Scientist: An arginine stands out at this site, reaching from a target helix toward acidic side chains on an 85-residue minibinder. The target is methylated-DNA--[protein]-cysteine S-methyltransferase from Gammaproteobacteria.

The target sequence is: MADRPDYQAVIDAACCRFGVRMRGHELLSIDFLPRTWLLMDATERNVSAVVQQIEAYLADPQLSISCRLFSQGTPFQQRVWQRLRQIPPGSTLTYGALAAELGTSPRAVGNACRANPCPLVVPCHRVVAATGLGGFAGRRSGTKLAIKAWLLRHEGAL

The starting binder is: NEELIAYYTQRAREIWFQMQRLWRDYWSSYYRRRRRASGSGDDADAAAAAADDEGLTDEQEAYLDEYEELRDDYWDVDHLLRELQ

Colleague: That is the target's Arg114. All structures and outcomes here are computed predictions, with no binding measurements behind them.

Scientist: What does W16D do in the binder's first helix?

Colleague: It is expected to reduce affinity sharply. Trp16 rests against the target's Tyr7, Asp31, Leu33 and Trp37, and with aspartate no reliable complex emerges. A small acid probably suits neither the hydrophobic surface nor nearby Asp31.

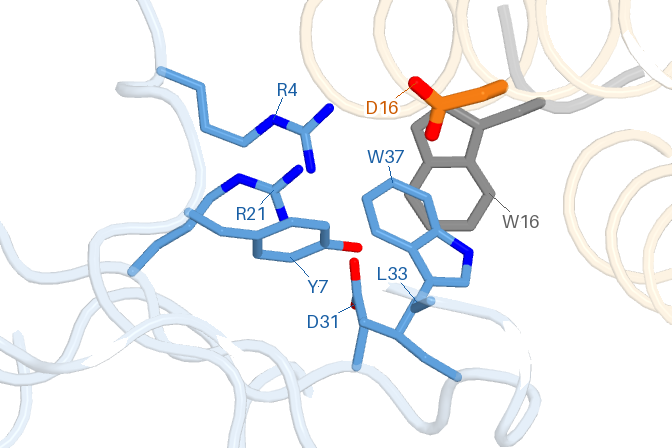
W16D near target Tyr7, Asp31, Leu33 and Trp37, with the old side chain gray, the new one orange and target residues blue. Dashes in these pictures mark polar contacts in a single prediction; the discussion ignores those that don't recur across predictions.

Scientist: And A48E, in the second helix?

Colleague: Predicted affinity is essentially unchanged, so the starting design stays. Neither side chain holds a contact with the target, although binder Trp23 leaves target Ala115.

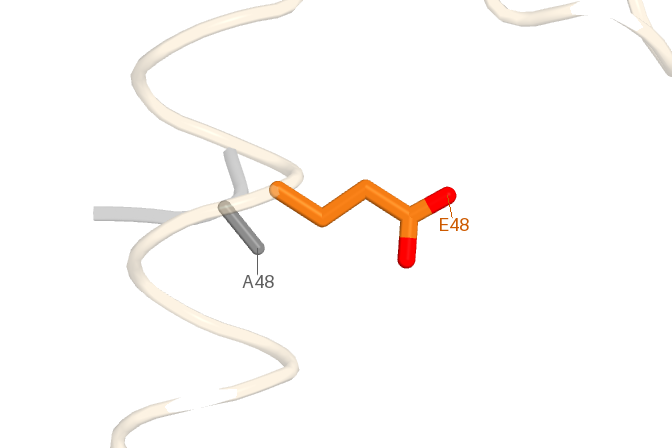
A48E, with no target residue close enough to draw.

Scientist: What about E61D, in the third helix?

Colleague: A large reduction in affinity is expected. Glu61 forms a salt bridge with target Arg107 and a hydrogen bond to Asn111, while the variant has no dependable placement. Aspartate keeps the charge but is one carbon shorter, so reach seems to matter.

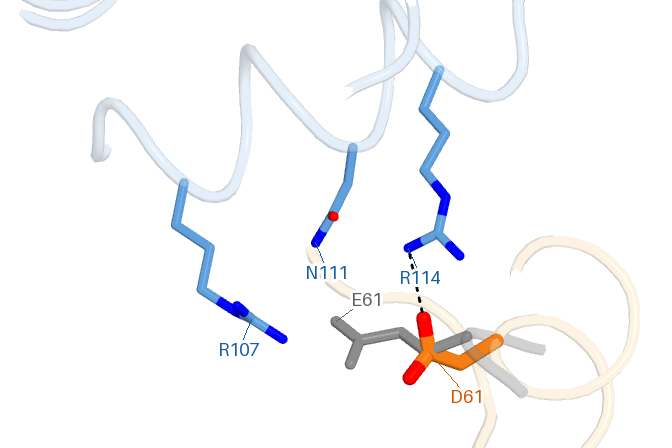
E61D beside target Arg107, Asn111 and Arg114.

Scientist: Suppose Y26F, D53A, Y67Q and Y74M come together?

Colleague: Expected affinity stays about level, and the edits are not kept. Phe26 loses tyrosine's contacts with target Gln77 and Ala115. Ala53 only grazes target Thr74 and Phe76, where aspartate makes hydrogen bonds. Met74 lies against target Pro34 and Trp37 without tyrosine's hydrogen bond, and position 67 stays uninvolved. The binder shifts, and new packing by its Trp23 and Leu64 may compensate.

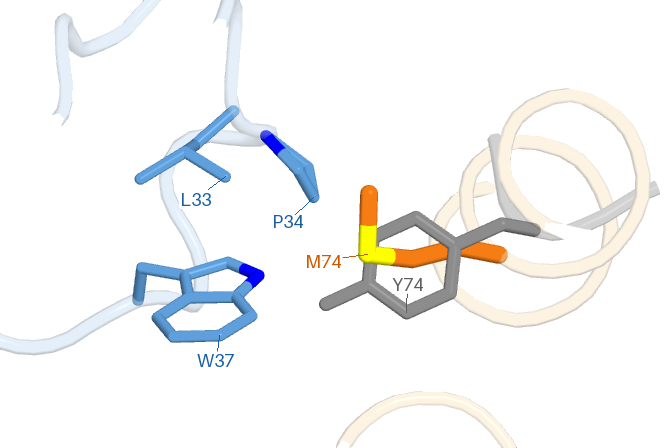
Y74M with target Leu33, Pro34 and Trp37.

Scientist: How does a design with R13Q, E69D, R71K and Y74F fare?

Colleague: It is expected to reduce affinity greatly, and its placement is uncertain. Beforehand, Arg13 has no steady partner, Glu69 brushes target Arg139, and Arg71 leans on target Lys144. Phe74 lacks the hydroxyl that bonds to target Trp37, but so does the tolerated methionine, so that loss alone is a weak explanation.

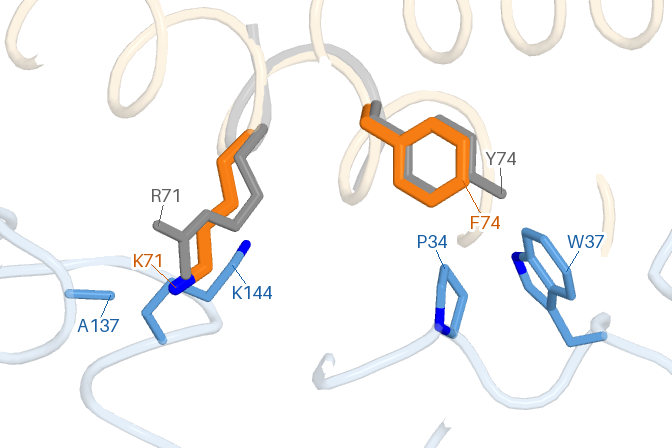
Y74F and R71K laid onto the earlier pose, near target Pro34, Trp37 and Lys144.

Scientist: And R13K, E54A, E61K and D78T?

Colleague: Predicted affinity falls steeply, with no convincing complex. The original Glu54 meets target Phe76, and Asp78 meets target Pro34 and Thr36. Lys61 would put a positive charge beside target Arg107, a plausible cause that this combination cannot isolate.

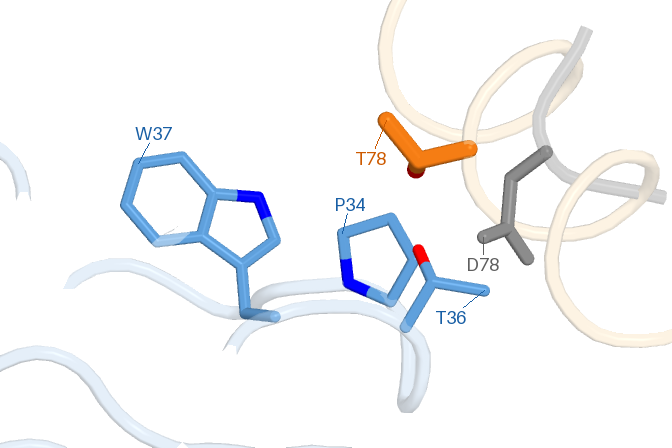
D78T laid onto the earlier pose, near target Pro34, Thr36 and Trp37.

Scientist: What happens with E68D alone, in the third helix?

Colleague: That is expected to reduce affinity. The salt bridge to target Arg114 survives, but packing against Ala137 goes, and binder Trp23 and Tyr26 lose contacts too. Perhaps the shorter acid keeps its partner at a cost to the fit elsewhere.

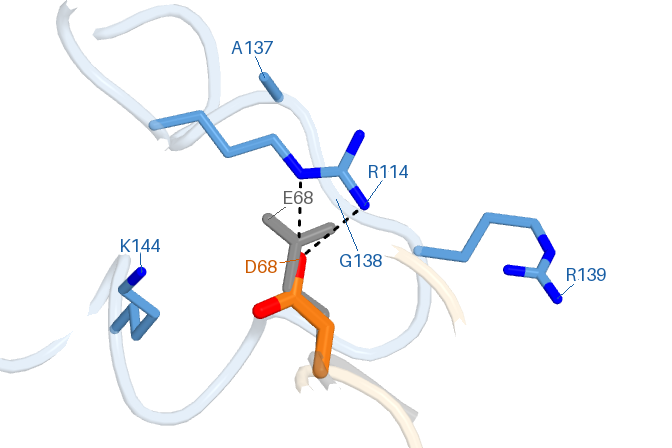
E68D among target Arg114, Ala137, Arg139 and Lys144.

Scientist: What about A44P, A48E, Q60M and H79E?

Colleague: Together they are expected to enhance affinity greatly, and all are carried forward in the best design so far. Only Met60, in the third helix, reaches the target, brushing Thr74 and Gln77 where glutamine has no steady contact. The first helix changes its grip: binder Trp27, Tyr31 and Arg34 gain contacts with target Thr74, Gly73 and Pro75 respectively, while binder Trp23 and Tyr26 lose some. Pro44 might stiffen its loop, but no single edit can take the credit.

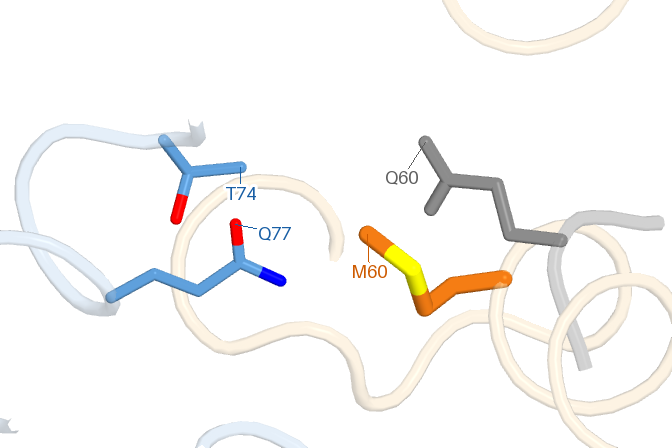
Q60M beside target Thr74 and Gln77.

Scientist: How does E68D behave on this new background?

Colleague: Again, reduced affinity is expected. Here Glu68 pairs with target Arg114 and Lys144, whereas aspartate retains only Arg114. Binder Gly55 also loses its hydrogen bond to target Asn111. Both backgrounds suggest that glutamate's length helps.

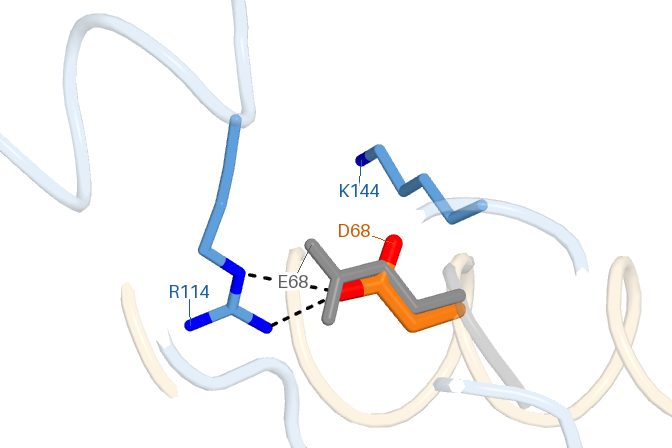
E68D with target Arg114 and Lys144.

Scientist: And W23I, M60Q, L64V and D65N?

Colleague: They are expected to reduce affinity severely, leaving no trustworthy arrangement. Trp23 had been against target Arg4, and Leu64 against target Asn111, Arg114 and Ala115. Smaller, beta-branched replacements may fill those spaces poorly, while neutral Asn65 cannot keep the salt bridge to Arg114. Met60 is also reverted, so the cause is unresolved.

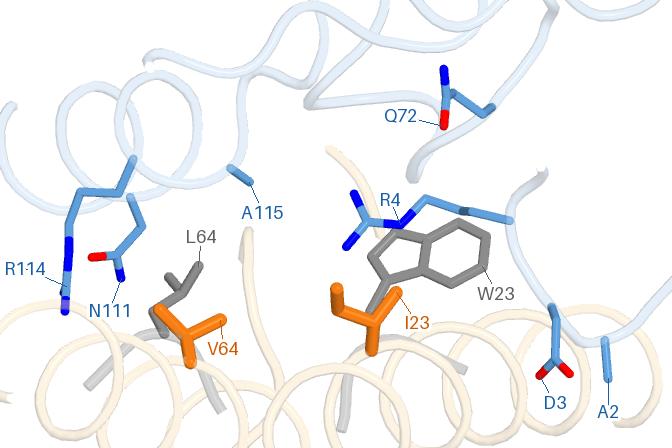
W23I and L64V laid onto the earlier pose, near target Arg4, Asn111, Arg114 and Ala115.

Scientist: What follows from L56M, L64A, D65P and D72E?

Colleague: Much lower predicted affinity, and no settled binding mode. Leu56, in a loop, normally touches target Arg107 and Ala108, and Asp72 touches target Arg140. Ala64 offers less packing surface, and Pro65 removes an acid facing target Arg114 and may distort the third helix. Any of these could contribute.

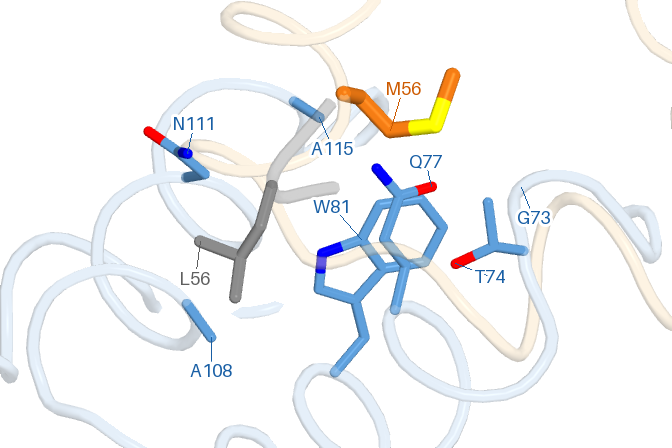
L56M laid onto the earlier pose, near target Gln77, Ala108 and Asn111.

Scientist: What does R34F do in the first helix?

Colleague: It is expected to reduce affinity substantially. Arg34 lies against target Pro75, but phenylalanine finds no lasting partner. Binder Trp27 and Asp53 also lose contacts around target Thr74 and Pro75, suggesting that the long, flexible arginine helps seat this region.

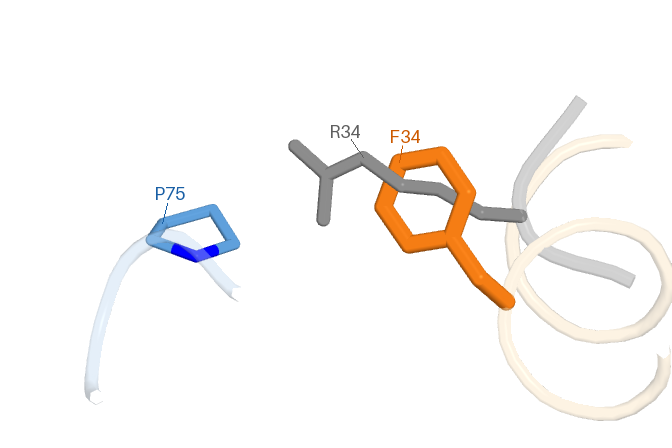
R34F beside target Pro75.

Scientist: How about Y30F, Y31D, G55D and L56M?

Colleague: Affinity is expected to drop. Phe30 still touches target Thr74, but position 31 trades a hydrogen bond to the target's Gly73 backbone for contact with Met1. In the loop, Asp55 loses glycine's backbone bond to target Asn111, and Met56 loses leucine's packing against Arg107 and Ala108. Glycine may permit a loop shape that aspartate disfavors.

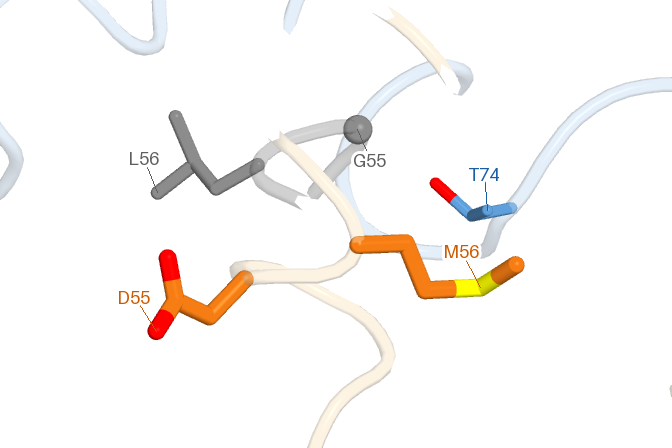
L56M and G55D near target Thr74, with the old binder laid onto the new pose.

Scientist: And R34Y, D53K, E54M and L56V?

Colleague: This set is expected to reduce affinity markedly. Every edited position lets go, giving up contacts with the target's Thr74 to Phe76 stretch, Thr104, Arg107 and Ala108. A new salt bridge from binder Asp58 to target Arg107 apparently cannot compensate.

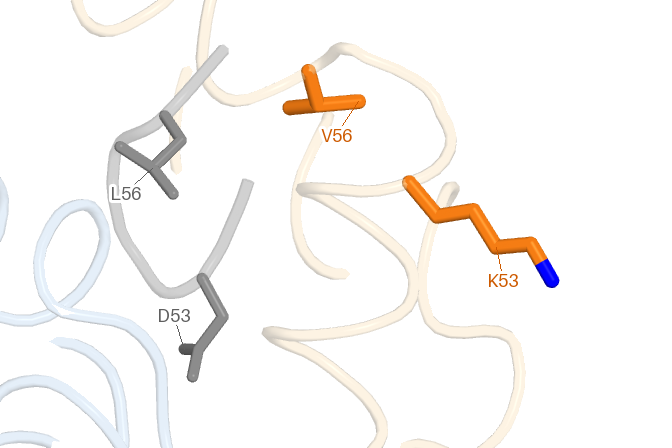
L56V and D53K, with the old binder laid onto the new pose and no target residue close enough to draw.

Scientist: What about D78S, late in the third helix?

Colleague: It is expected to enhance affinity, and it joins the best design so far. Serine stays against target Pro34 but gives up aspartate's packing and hydrogen bond with Thr36. Elsewhere, binder Arg24 gains contact with target Met1, and binder Tyr74 loses packing against target Trp37. These contacts do not clearly explain the gain.

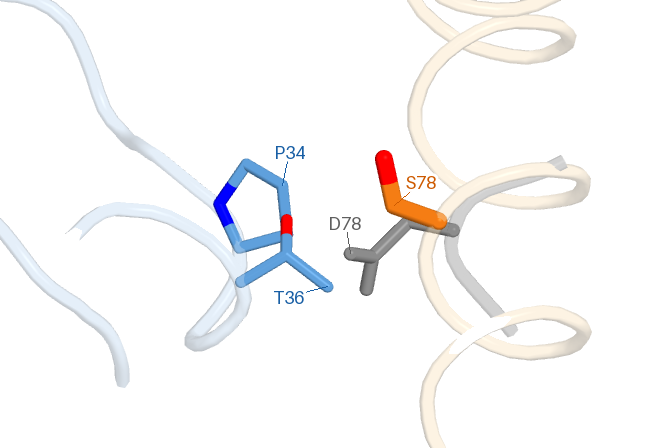
D78S beside target Pro34 and Thr36.

Scientist: And Y74K, a helical turn away?

Colleague: A steep reduction in affinity is predicted, without a reliable complex. Tyr74 covers target Pro34 and hydrogen bonds to Trp37. Since methionine is tolerated in an earlier combination, the trouble is probably a charge on this largely nonpolar patch.

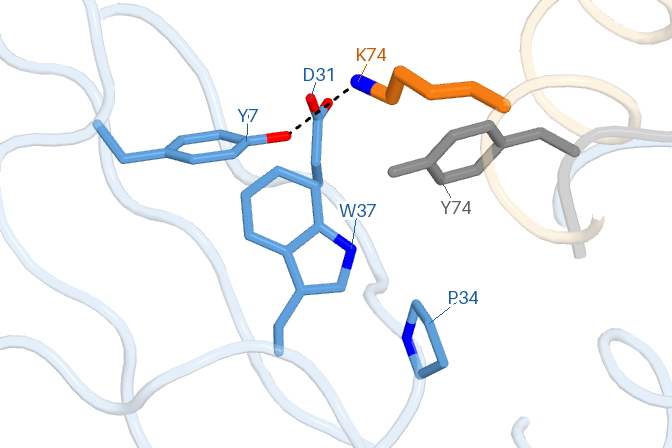
Y74K among target Tyr7, Asp31, Pro34 and Trp37.

Scientist: What do Q20W, Y31N, D53Y and E68Q give?

Colleague: They are expected to reduce affinity heavily, and the binder cannot be placed with confidence. Gln20, Tyr31 and Asp53 supply hydrogen bonds to target Arg4 and the Gly73 to Phe76 stretch, which differently sized replacements may disturb. Gln68 also lacks the charge that pairs with target Arg114. Their separate effects are unknown.

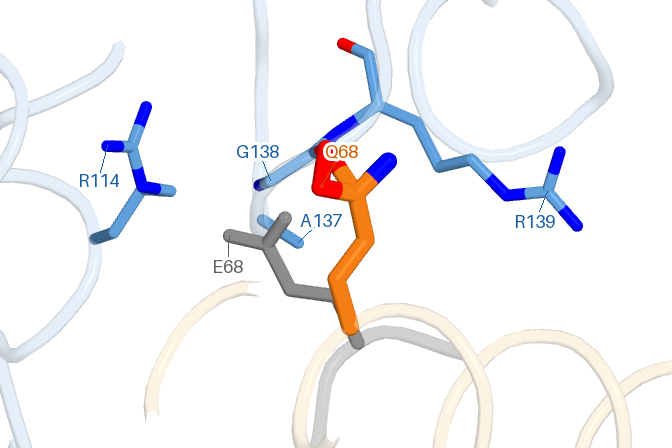
E68Q near target Arg114, Ala137 and Arg139.

Scientist: Which design is best overall?

Colleague: The one carrying A44P, A48E, Q60M, D78S and H79E, with a confidently modelled interface and much higher expected affinity than the start.

Its sequence is: NEELIAYYTQRAREIWFQMQRLWRDYWSSYYRRRRRASGSGDDPDAAEAAADDEGLTDEMEAYLDEYEELRDDYWDVSELLRELQ

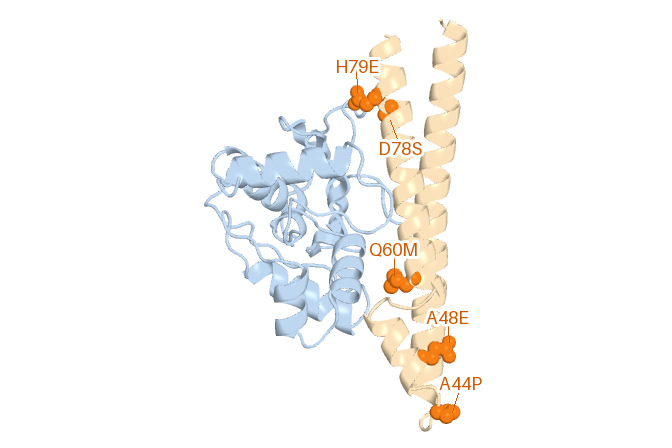
The whole final complex, with the target pale blue, the binder pale orange and side chains that differ from the start as orange spheres.

Scientist: So what does this target want from a binder?

Colleague: The predictions favor acids facing its Arg107 and Arg114: full-length glutamates at binder positions 61 and 68, with Asp65 between them. They favor large, uncharged side chains around target Leu33, Pro34 and Trp37, supplied by binder Trp16, Tyr74 and the unvaried Trp75, with serine preferred to aspartate at 78.

Along target Gly73 to Phe76, they favor keeping binder Arg34, accompanied by Trp27, Tyr31 and Asp53. Support for binder Gly55, Leu56, Leu64 and Asp65 comes only from combined edits, as does the benefit of Pro44, Glu48, Met60 and Glu79. The clearest things to avoid are shortened acids at 61 and 68, aspartate at 16, lysine at 74 and phenylalanine at 34.